Questions and Answers on a Binder for a Ferric Uptake Regulator Family Protein

Tyr49 of the target is the residue to watch first. It sits on a helix, offering an aromatic ring that can be packed against and a hydroxyl that can hydrogen bond. The target is a ferric uptake regulator family protein from Eubacteriales, and the sequence shown may be only one of its domains. Proteins of this family are typically metal-responsive regulators that bind DNA.

Target sequence: MNNGKQYNTKQREMIFRCISSQGGEYVTIKQIAEYLEGRNLKVGLTTIYRTIDKLIAEGKIASVSIDGIKGKCYRFIANSHDKESFPLKCEECGRLVQIKCPELGHLYDHLREEHKVQVDSEKIMFYGICDKCK

Around Tyr49 the target's surface is mixed. Ile29 and Leu45 are greasy, Lys30, Arg50, Lys70 and Lys72 are positive, and Glu37 and Asp53 are negative. The binder is a 70-residue miniprotein that meets this surface mostly with its second helix, helped by Tyr8 on helix 1 and Glu56 on its first strand.

Starting binder sequence: GLIELYRYVRRYLAIERILRRNKGLSRRIRRRLERMAKDTEIDIHEEAREQGLDVEVYEEGDYVYVYIKN

Modelled complex:
């Protein structure tokens, strides 16, 4: 029997699982669509994009543009407490690498205590050279 | 920009027309065209979103509709 809420929940879960299973790597819309097709889930692109927008609004995934790649890429946000992680965009290959660095938490504490500012960690982007291009 | 967006739309509709008018396509050729159509539909969405436009693509019967909205 058709249950629109149950189908939407399954589609949302599978889209989220595709993104979250990548270990912090980024995925494209094409990869998400292929993931769903491989599981015999026929989900239209409009629905995929709308689901992505909801997941971003809920803070469960993030989007980013990568030089040399047309369109947006998406990655899993482990939780709102992962303030020791930041993305680095490689200026050589355009790859976006998520780096976990405990020192970042210490920096945020220092900035808050000594300079009276609070950094929005979800909007931080470093630019540099990734490990494959150095 | 908008020129690229409309180029993608025209390409997408042309591929969909081939798929609908040619019921006797081999399974391999049909799958290739379907992949090309999906790739082009992604291009439509990505270009429109870059321009701040919303896109809806849906099928009704033998027709495919592409709506681009502000």
């Amino acid at each position: 029997m058709n249950n629109g809420k149950q189908y939407n929940t399954k589609q949302r879960e599978m889209i989220f699982r595709c993104i979250s299973s990548q270990g912090g790597e980024y995925v494209t819309i094409k990869q998400i669509a292929e993931y769903l097709e491989g599981r015999n889930l026929k989900v239209g692109l409009t629905t995929i994009y709308r689901t992505i927008d909801k997941l971003i609004a809920e803070g469960k995934i993030a989007s980013v543009s990568i030089d040399g790649i047309k369109g947006k890429c998406y990655r899993f946000i482990a939780n709102s407490h992962d303030k020791e992680s930041f993305p680095l965009k490689c200026e050589e290959c355009g790859r976006l690498v998520q780096i976990k660095c405990p020192e970042l938490g210490h920096l945020y504490d220092h900035l808050r205590e000594e300079h009276k500012v609070q950094v929005d960690s979800e909007k931080i982007m470093f630019y540099g050279i990734c490990d494959k291009c150095k | 920009g908008l020129i690229e967006l409309y180029r993608y739309v025209r390409r997408y509709l042309a591929i969909e027309r081939i798929l609908r008018r040619n019921k006797g396509l081999s399974r391999r050729i049909r799958r290739r065209l379907e992949r090309m159509a999906k790739d082009t539909e992604i291009d439509i969405h990505e270009e429109a979103r870059e321009q701040g436009l919303d896109v809806e693509v849906y099928e009704e019967g033998d027709y495919v509709y592409v709506y681009i909205k502000n």

Nothing here was measured: the structures and the effects of every change are computed. Each trial is compared with the parent sequence, meaning the best design so far, and a change is carried forward only when the answer says so.

Trial 1. Q: In the parent sequence, binder Tyr8 packs against target Lys70, His45 lies on target Leu45, Thr46 and Tyr49, and Arg49 packs on Tyr49 while forming a salt bridge with Asp53. Is Tyr8Trp/His45Ile/Arg49His likely to make the binder stickier toward the target?
A: No, likely much less sticky, by prediction. The parent sequence stays. The model finds no dependable way to dock this variant, so there are no new contacts to read. One possible factor is that histidine carries less positive charge than arginine opposite target Asp53, but the three changes cannot be separated.

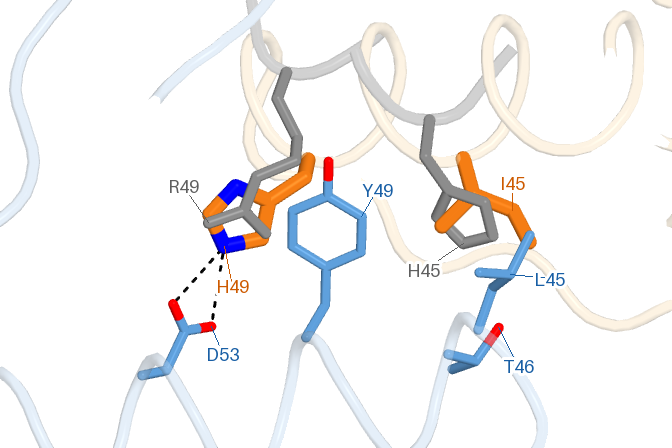
Close-up of His45Ile and Arg49His, with the old side chains gray, the new ones orange, and target Leu45, Thr46, Tyr49 and Asp53 blue. Dashes in these pictures mark polar contacts in a single prediction; the discussion ignores those that don't recur across predictions.

Trial 2. Q: Binder Ile42 nestles against target Ile29, Lys30 and Leu45; Tyr8 and His45 make the contacts already described. I'm deciding whether to order the Tyr8Trp/Ile42Met/His45Glu variant. Does it bind the target better or worse than the parent sequence?
A: Far worse, according to the prediction, and the parent sequence is kept. Again no reliable docked arrangement emerges. Glu45 would place a negative charge beside greasy target Leu45, which may contribute, though the trial cannot single it out.

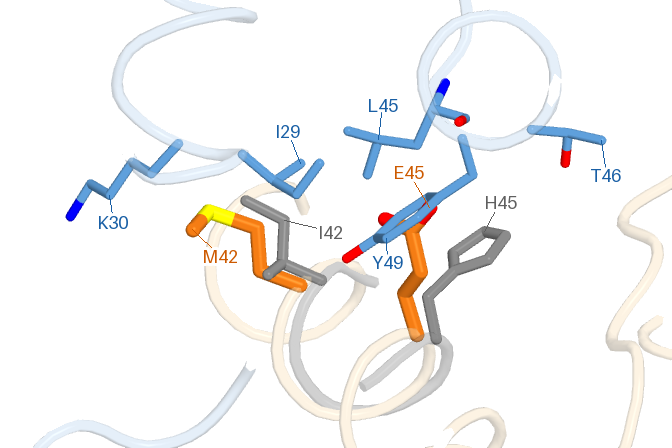
Close-up of Ile42Met and His45Glu, the variant laid onto the earlier design's pose, with target Ile29, Lys30, Leu45, Thr46 and Tyr49.

Trial 3. Q: Binder Glu41 packs on target Leu45, next to the contacts of Ile42 and His45. Would the Glu41Leu/Ile42Glu/His45Ile variant be a stronger or a weaker candidate for binding the target?
A: Much weaker, it seems from the modelling, so the parent sequence is unchanged. The variant has no trustworthy pose. A likely contributor is Glu42, a charged side chain where a greasy one had faced target Ile29 and Leu45, but the blame may be shared.

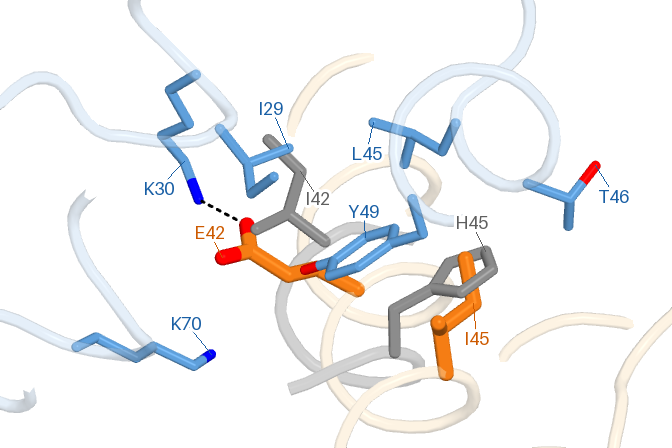
Close-up of Ile42Glu and His45Ile, with target Ile29, Lys30, Leu45, Thr46, Tyr49 and Lys70.

Trial 4. Q: Three charged binder residues change here. Asp39 pairs with target Lys30, Arg49 with target Asp53 (while packing on Tyr49), and Glu56 with target Arg50. Is Asp39Glu/Arg49Gln/Glu56Leu harmful or helpful to the complex with the target?
A: Harmful, by prediction, and the parent sequence remains. Glu39 keeps the salt bridge with Lys30, and Gln49 still packs on Tyr49 but no longer pairs with Asp53. Leu56 only grazes target Thr46. Two of the three salt bridges are gone, which probably explains the drop, although their shares are unknown.

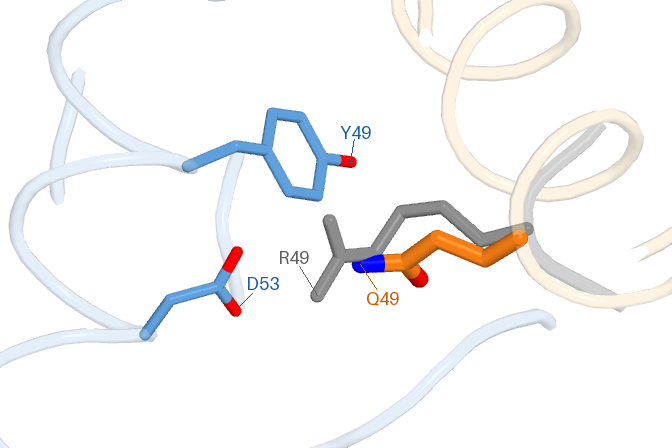
Close-up of Arg49Gln, with target Tyr49 and Asp53.

Trial 5. Q: Binder Glu56, on strand 1, forms a salt bridge with target Arg50. Is Glu56Thr likely to make the binder stickier toward the target?
A: Yes, likely stickier in the computed ranking, and Thr56 is carried forward into a new parent sequence. Thr56 hydrogen bonds to Arg50, while binder Asp54 now forms a salt bridge with the same arginine. Arg50 thus keeps a charged partner and has a polar one as well, a plausible reason for the gain.

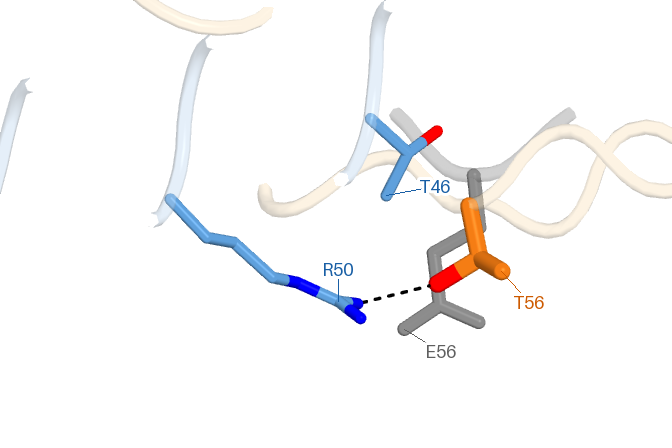
Close-up of Glu56Thr, with target Thr46 and Arg50.

Trial 6. Q: Binder Glu46 is busy: it hydrogen bonds to target Tyr49 and to the backbone of Lys72, and packs on Tyr49 and Gly71. I'm deciding whether to order the Glu46Thr variant. Does it bind the target better or worse than the parent sequence?
A: Worse; binding is predicted to drop, and Glu46 stays. Thr46 of the binder packs on target Lys70 but makes none of the earlier contacts. Threonine is shorter and uncharged, so it probably cannot replace what glutamate was doing.

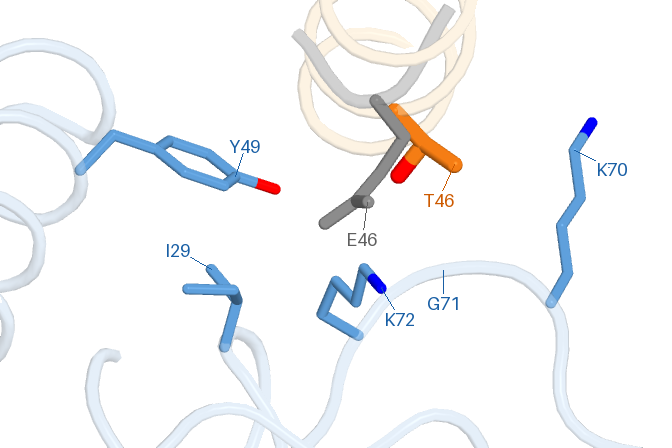
Close-up of Glu46Thr, with target Ile29, Tyr49, Lys70, Gly71 and Lys72.

Trial 7. Q: Binder Tyr8 now makes only slight contact with target Lys70, Glu41 packs on Leu45, and Glu46 holds Tyr49, Gly71 and Lys72 as before. Would the Tyr8Arg/Glu41Pro/Glu46Lys variant be a stronger or a weaker candidate for binding the target?
A: Much weaker, it seems from the prediction, and the parent sequence stands. No believable pose is returned. Arg8 and Lys46 would both bring positive charge toward target Lys70, a likely source of repulsion, but Glu41Pro came along too and no single change can be blamed.

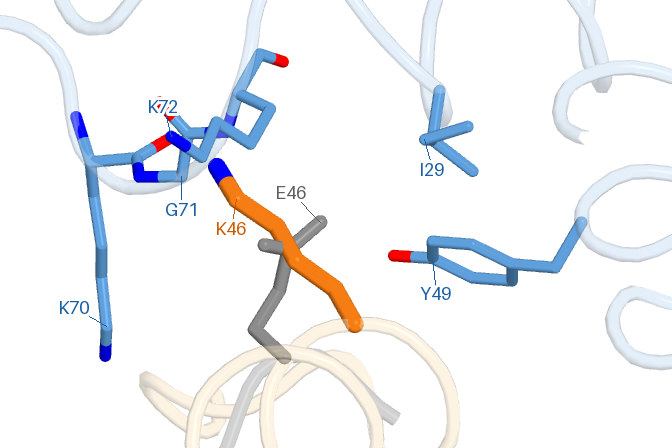
Close-up of Glu46Lys, the variant laid onto the earlier design's pose, with target Ile29, Tyr49, Lys70, Gly71 and Lys72.

Trial 8. Q: Binder Asp43, on helix 2, forms a salt bridge with target Lys70. Is Asp43Asn harmful or helpful to the complex with the target?
A: Neither; it is predicted to be roughly neutral, and the parent sequence keeps Asp43. Asn43 hydrogen bonds to Lys70 instead. That polar contact seems to make up for the lost charge pair.

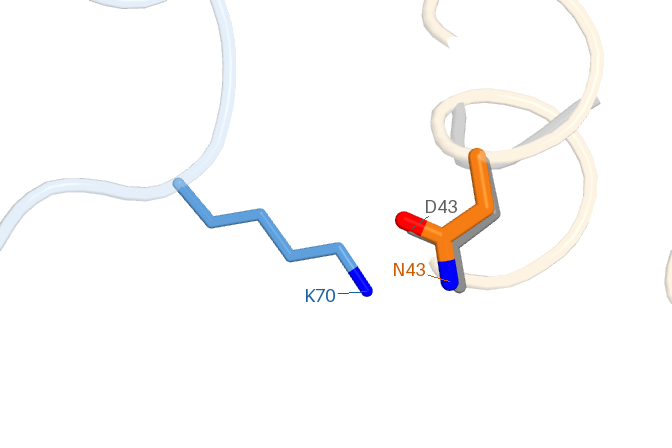
Close-up of Asp43Asn, with target Lys70.

Trial 9. Q: Binder Arg17 and Arg35 have no lasting contact with the target, while His45 packs on target Leu45, Thr46 and Tyr49. Is Arg17Ala/Arg35Asp/His45Phe likely to make the binder stickier toward the target?
A: Yes, likely stickier, by prediction, and all three changes join the parent sequence. Phe45 packs on the same three residues as His45 did. Asp35 gains a salt bridge with target Lys30, though it also sits near the like charge of Glu34, and Ala17 touches nothing. Phenylalanine's greasier ring may suit Leu45 and Tyr49 better, but the credit belongs to the set.

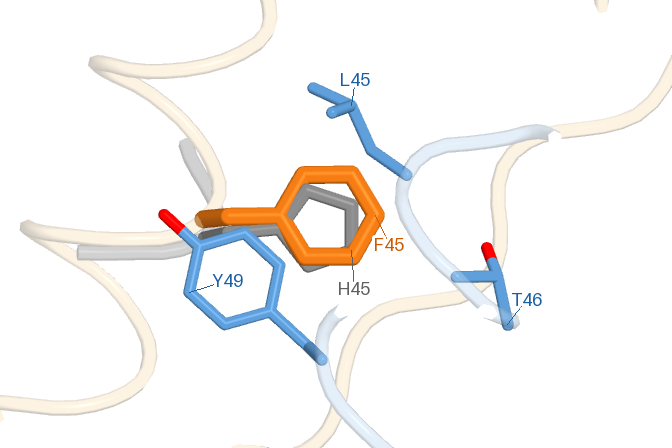
Close-up of His45Phe, with target Leu45, Thr46 and Tyr49.

Trial 10. Q: Binder Lys38 pairs with target Glu37, Phe45 packs on Leu45, Thr46 and Tyr49, and Glu46 keeps its hydrogen bonds to Tyr49 and the Lys72 backbone. I'm deciding whether to order the Lys38Met/Phe45Tyr/Glu46Ala variant. Does it bind the target better or worse than the parent sequence?
A: Worse; the computed binding drops, and none of the three is kept. Met38 packs on target Lys30 and Ala33, and Tyr45 keeps its packing while adding hydrogen bonds to Thr46, both side chain and backbone. Ala46, however, only packs on Lys70, and binder Asp43 loses its salt bridge with that lysine. The missing polar contacts of Glu46 probably outweigh the gains.

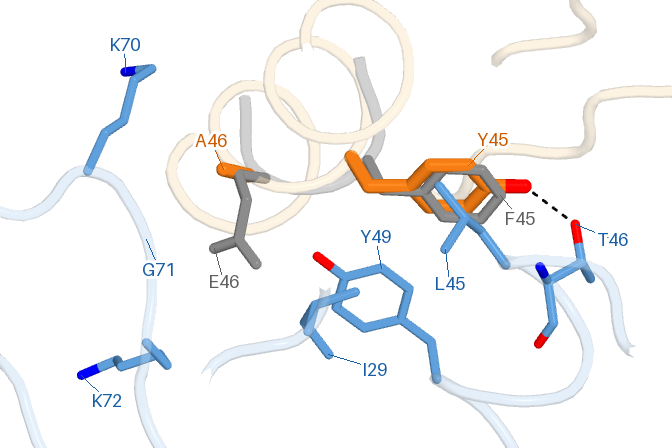
Close-up of Phe45Tyr and Glu46Ala, with target Ile29, Leu45, Thr46, Tyr49, Lys70, Gly71 and Lys72.

Trial 11. Q: Binder Tyr12, on helix 1, has no steady contact with the target. Would the Tyr12Phe variant be a stronger or a weaker candidate for binding the target?
A: Neither; it seems equivalent in the prediction, and Tyr12 remains in the parent sequence. Phe12 also stays clear of the target. Elsewhere, binder Lys38 trades its salt bridge with Glu37 for packing on Leu45, and Asp39 packs on Lys30. These shifts appear to cancel out.

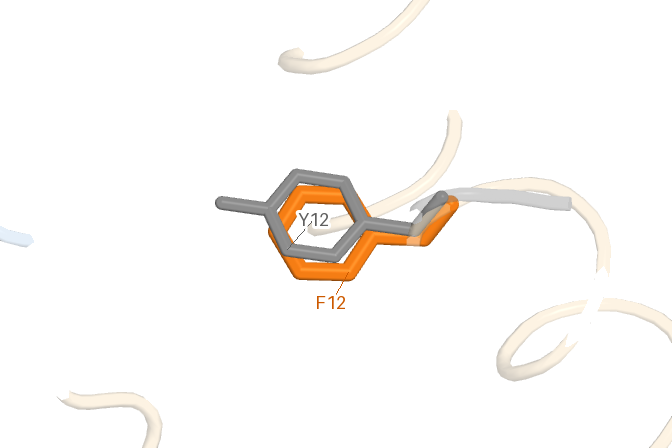
Close-up of Tyr12Phe, with no target residue close enough to be drawn.

Trial 12. Q: Binder Asp39 pairs with target Lys30, Glu41 packs on Leu45, and Asp43 pairs with Lys70. Is Asp39Glu/Glu41Gln/Asp43Glu harmful or helpful to the complex with the target?
A: Harmful, the modelling suggests, so the parent sequence is retained. Glu39 keeps its salt bridge and also packs on Lys30, and Gln41 still packs on Leu45. Glu43 packs on Lys70 without a salt bridge, and binder Asp35 loses its own with Lys30. Fewer charge pairs is the likeliest reason, with no one change isolated.

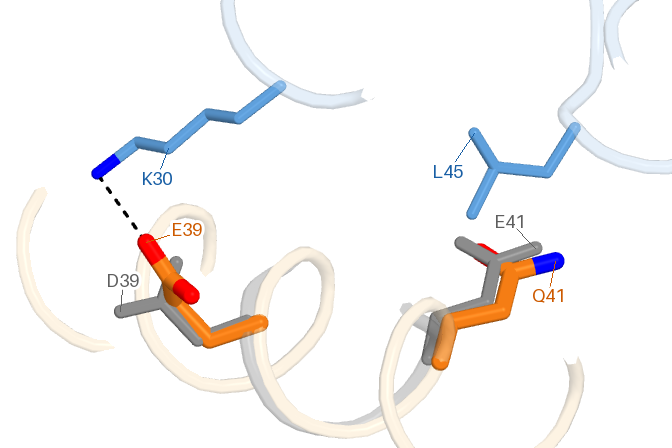
Close-up of Asp39Glu and Glu41Gln, with target Lys30 and Leu45.

Trial 13. Q: Binder Lys38 forms a salt bridge with target Glu37, while Leu19 and Gln51 do not steadily touch the target. Is Leu19Ile/Lys38Leu/Gln51Leu likely to make the binder stickier toward the target?
A: Yes, likely stickier, by prediction, and all three changes enter the parent sequence. Leu38 gives up the salt bridge and packs on target Lys30, Ala33 and Leu45. Ile19 and Leu51 remain out of contact. Greasy contact with Ala33 and Leu45 may account for the gain, but the other two changes could contribute.

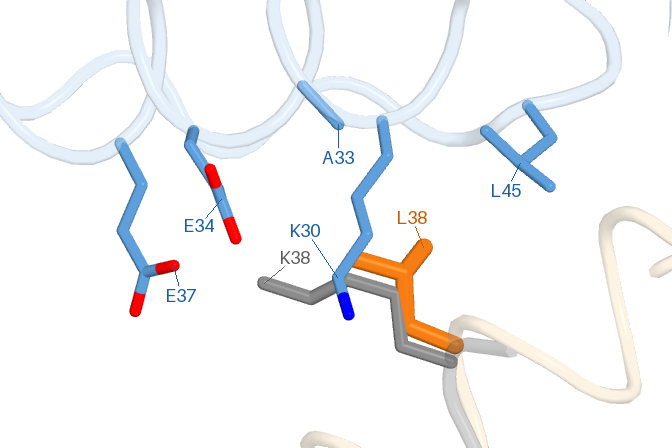
Close-up of Lys38Leu, with target Lys30, Ala33, Glu34, Glu37 and Leu45.

Trial 14. Q: Binder Gly1, Tyr6 and Ala48 all lack steady contact with the target. I'm deciding whether to order the Gly1Ser/Tyr6Met/Ala48Gly variant. Does it bind the target better or worse than the parent sequence?
A: Neither; it is predicted to be about the same, and the parent sequence is unchanged. The new residues make no steady contact either, which fits the flat result.

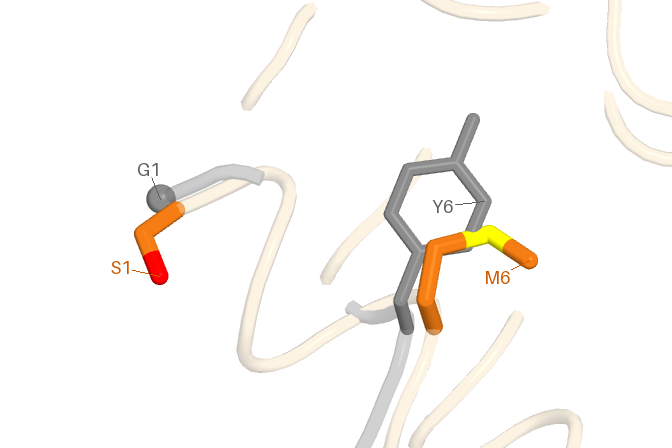
Close-up of Gly1Ser and Tyr6Met, with no target residue close enough to be drawn.

Trial 15. Q: Binder Asp39 packs on and pairs with target Lys30, Ile42 packs on Ile29, Lys30 and Leu45, and Arg49 packs on Tyr49 and pairs with Asp53. Would the Asp39Tyr/Ile42Leu/Arg49Ala variant be a stronger or a weaker candidate for binding the target?
A: Much weaker, it seems from the prediction, and the parent sequence holds. The docked position can no longer be modelled with confidence. Tyr39 and Ala49 lack the charges that paired with Lys30 and Asp53, a probable cause, though the part played by Leu42 is unknown.

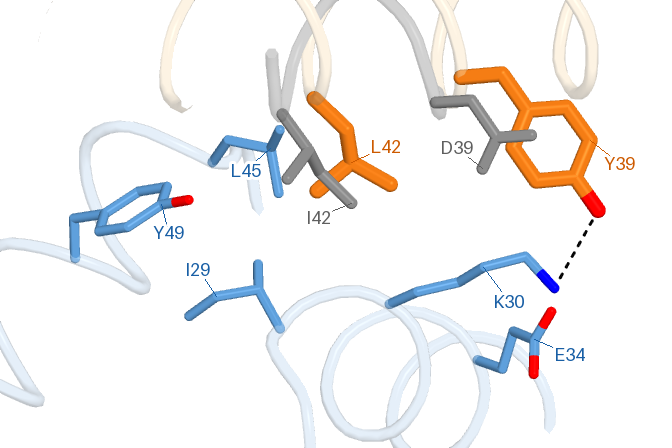
Close-up of Ile42Leu and Asp39Tyr, with target Ile29, Lys30, Glu34, Leu45 and Tyr49.

Trial 16. Q: Binder Tyr8 lightly brushes target Lys70, Glu41 packs on Leu45, and Glu46 hydrogen bonds to Tyr49 and the Lys72 backbone. Is Tyr8Arg/Glu41Tyr/Glu46His harmful or helpful to the complex with the target?
A: Harmful, and severely so in the prediction; the parent sequence stays. No settled pose is available to show new contacts. Arg8 adds positive charge near Lys70 while His46 removes a negative one, which may hurt, but the trial does not divide the loss.

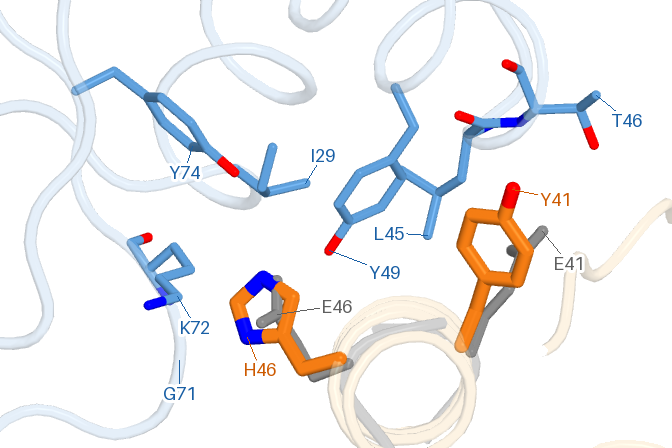
Close-up of Glu46His and Glu41Tyr, the variant laid onto the earlier design's pose, with target Ile29, Leu45, Thr46, Tyr49, Gly71, Lys72 and Tyr74.

Trial 17. Q: Binder Ile44 is on helix 2 but has no steady contact with the target. Is Ile44Val likely to make the binder stickier toward the target?
A: No, likely unchanged, by prediction, and Ile44 is kept. Val44 does not touch the target either. It is a small change between two greasy side chains, so little difference is expected.

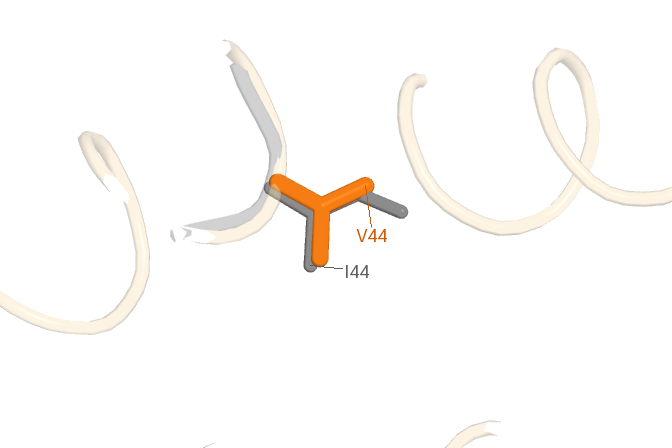
Close-up of Ile44Val, with no target residue close enough to be drawn.

Trial 18. Q: Binder Glu46 still hydrogen bonds to target Tyr49 and the Lys72 backbone, and packs on Tyr49 and Gly71. I'm deciding whether to order the Glu46Arg variant. Does it bind the target better or worse than the parent sequence?
A: Worse; binding is predicted to drop, and Glu46 remains. Arg46 packs on target Lys70 and Gly71 but loses both hydrogen bonds. Its positive charge also lies close to that of Lys70, so repulsion is a likely part of the loss.

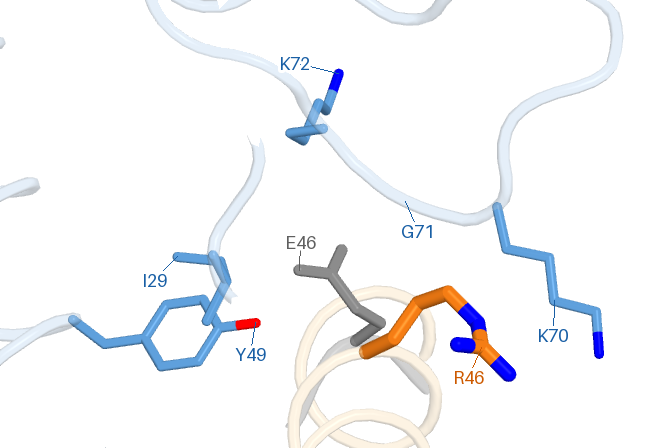
Close-up of Glu46Arg, with target Ile29, Tyr49, Lys70, Gly71 and Lys72.

The best design overall is therefore the parent sequence left by trial 13. It differs from the start by Arg17Ala, Leu19Ile, Arg35Asp, Lys38Leu, His45Phe, Gln51Leu and Glu56Thr, and is predicted to bind far better.

Final binder sequence: GLIELYRYVRRYLAIEAIIRRNKGLSRRIRRRLEDMALDTEIDIFEEARELGLDVTVYEEGDYVYVYIKN

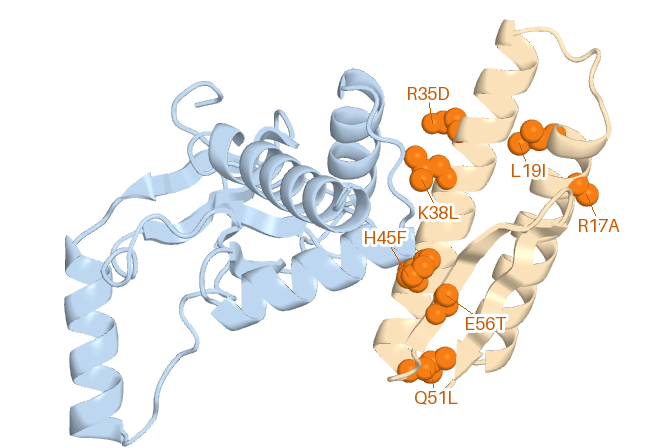
The whole final complex, with the target pale blue, the binder pale orange, and the side chains that differ from the start shown as orange spheres.

What does this target want from a binder? The predictions favor a second helix that matches greasy to greasy and charge to opposite charge. The clearest lesson is at binder position 46. Glutamate reaches target Tyr49 and the Lys72 backbone, and threonine or arginine alone does worse; alanine, lysine and histidine appear only in losing sets.

Near target Leu45 and Tyr49, the predictions favor an aromatic residue at position 45, with phenylalanine in the final design. Isoleucine and glutamate there belong to failed sets. Ile42 and a greasy Leu38 complete this patch, although no trial tests either position alone, and Met38 sits in a losing set.

For the charged residues, acids at positions 35 and 39 suit target Lys30, and Arg49 suits Asp53. Every set that replaces Arg49 does worse. At position 43, aspartate and asparagine look equivalent opposite Lys70. At position 56, threonine beats glutamate beside Arg50, with binder Asp54 supplying the charge.

The predictions advise against extra positive charge near Lys70 and against giving up several charge pairs at once. Positions 8 and 41 remain unsettled, because their replacements were tried only in losing groups. Positions away from the target, such as 12 and 44, tolerate the modest changes tried.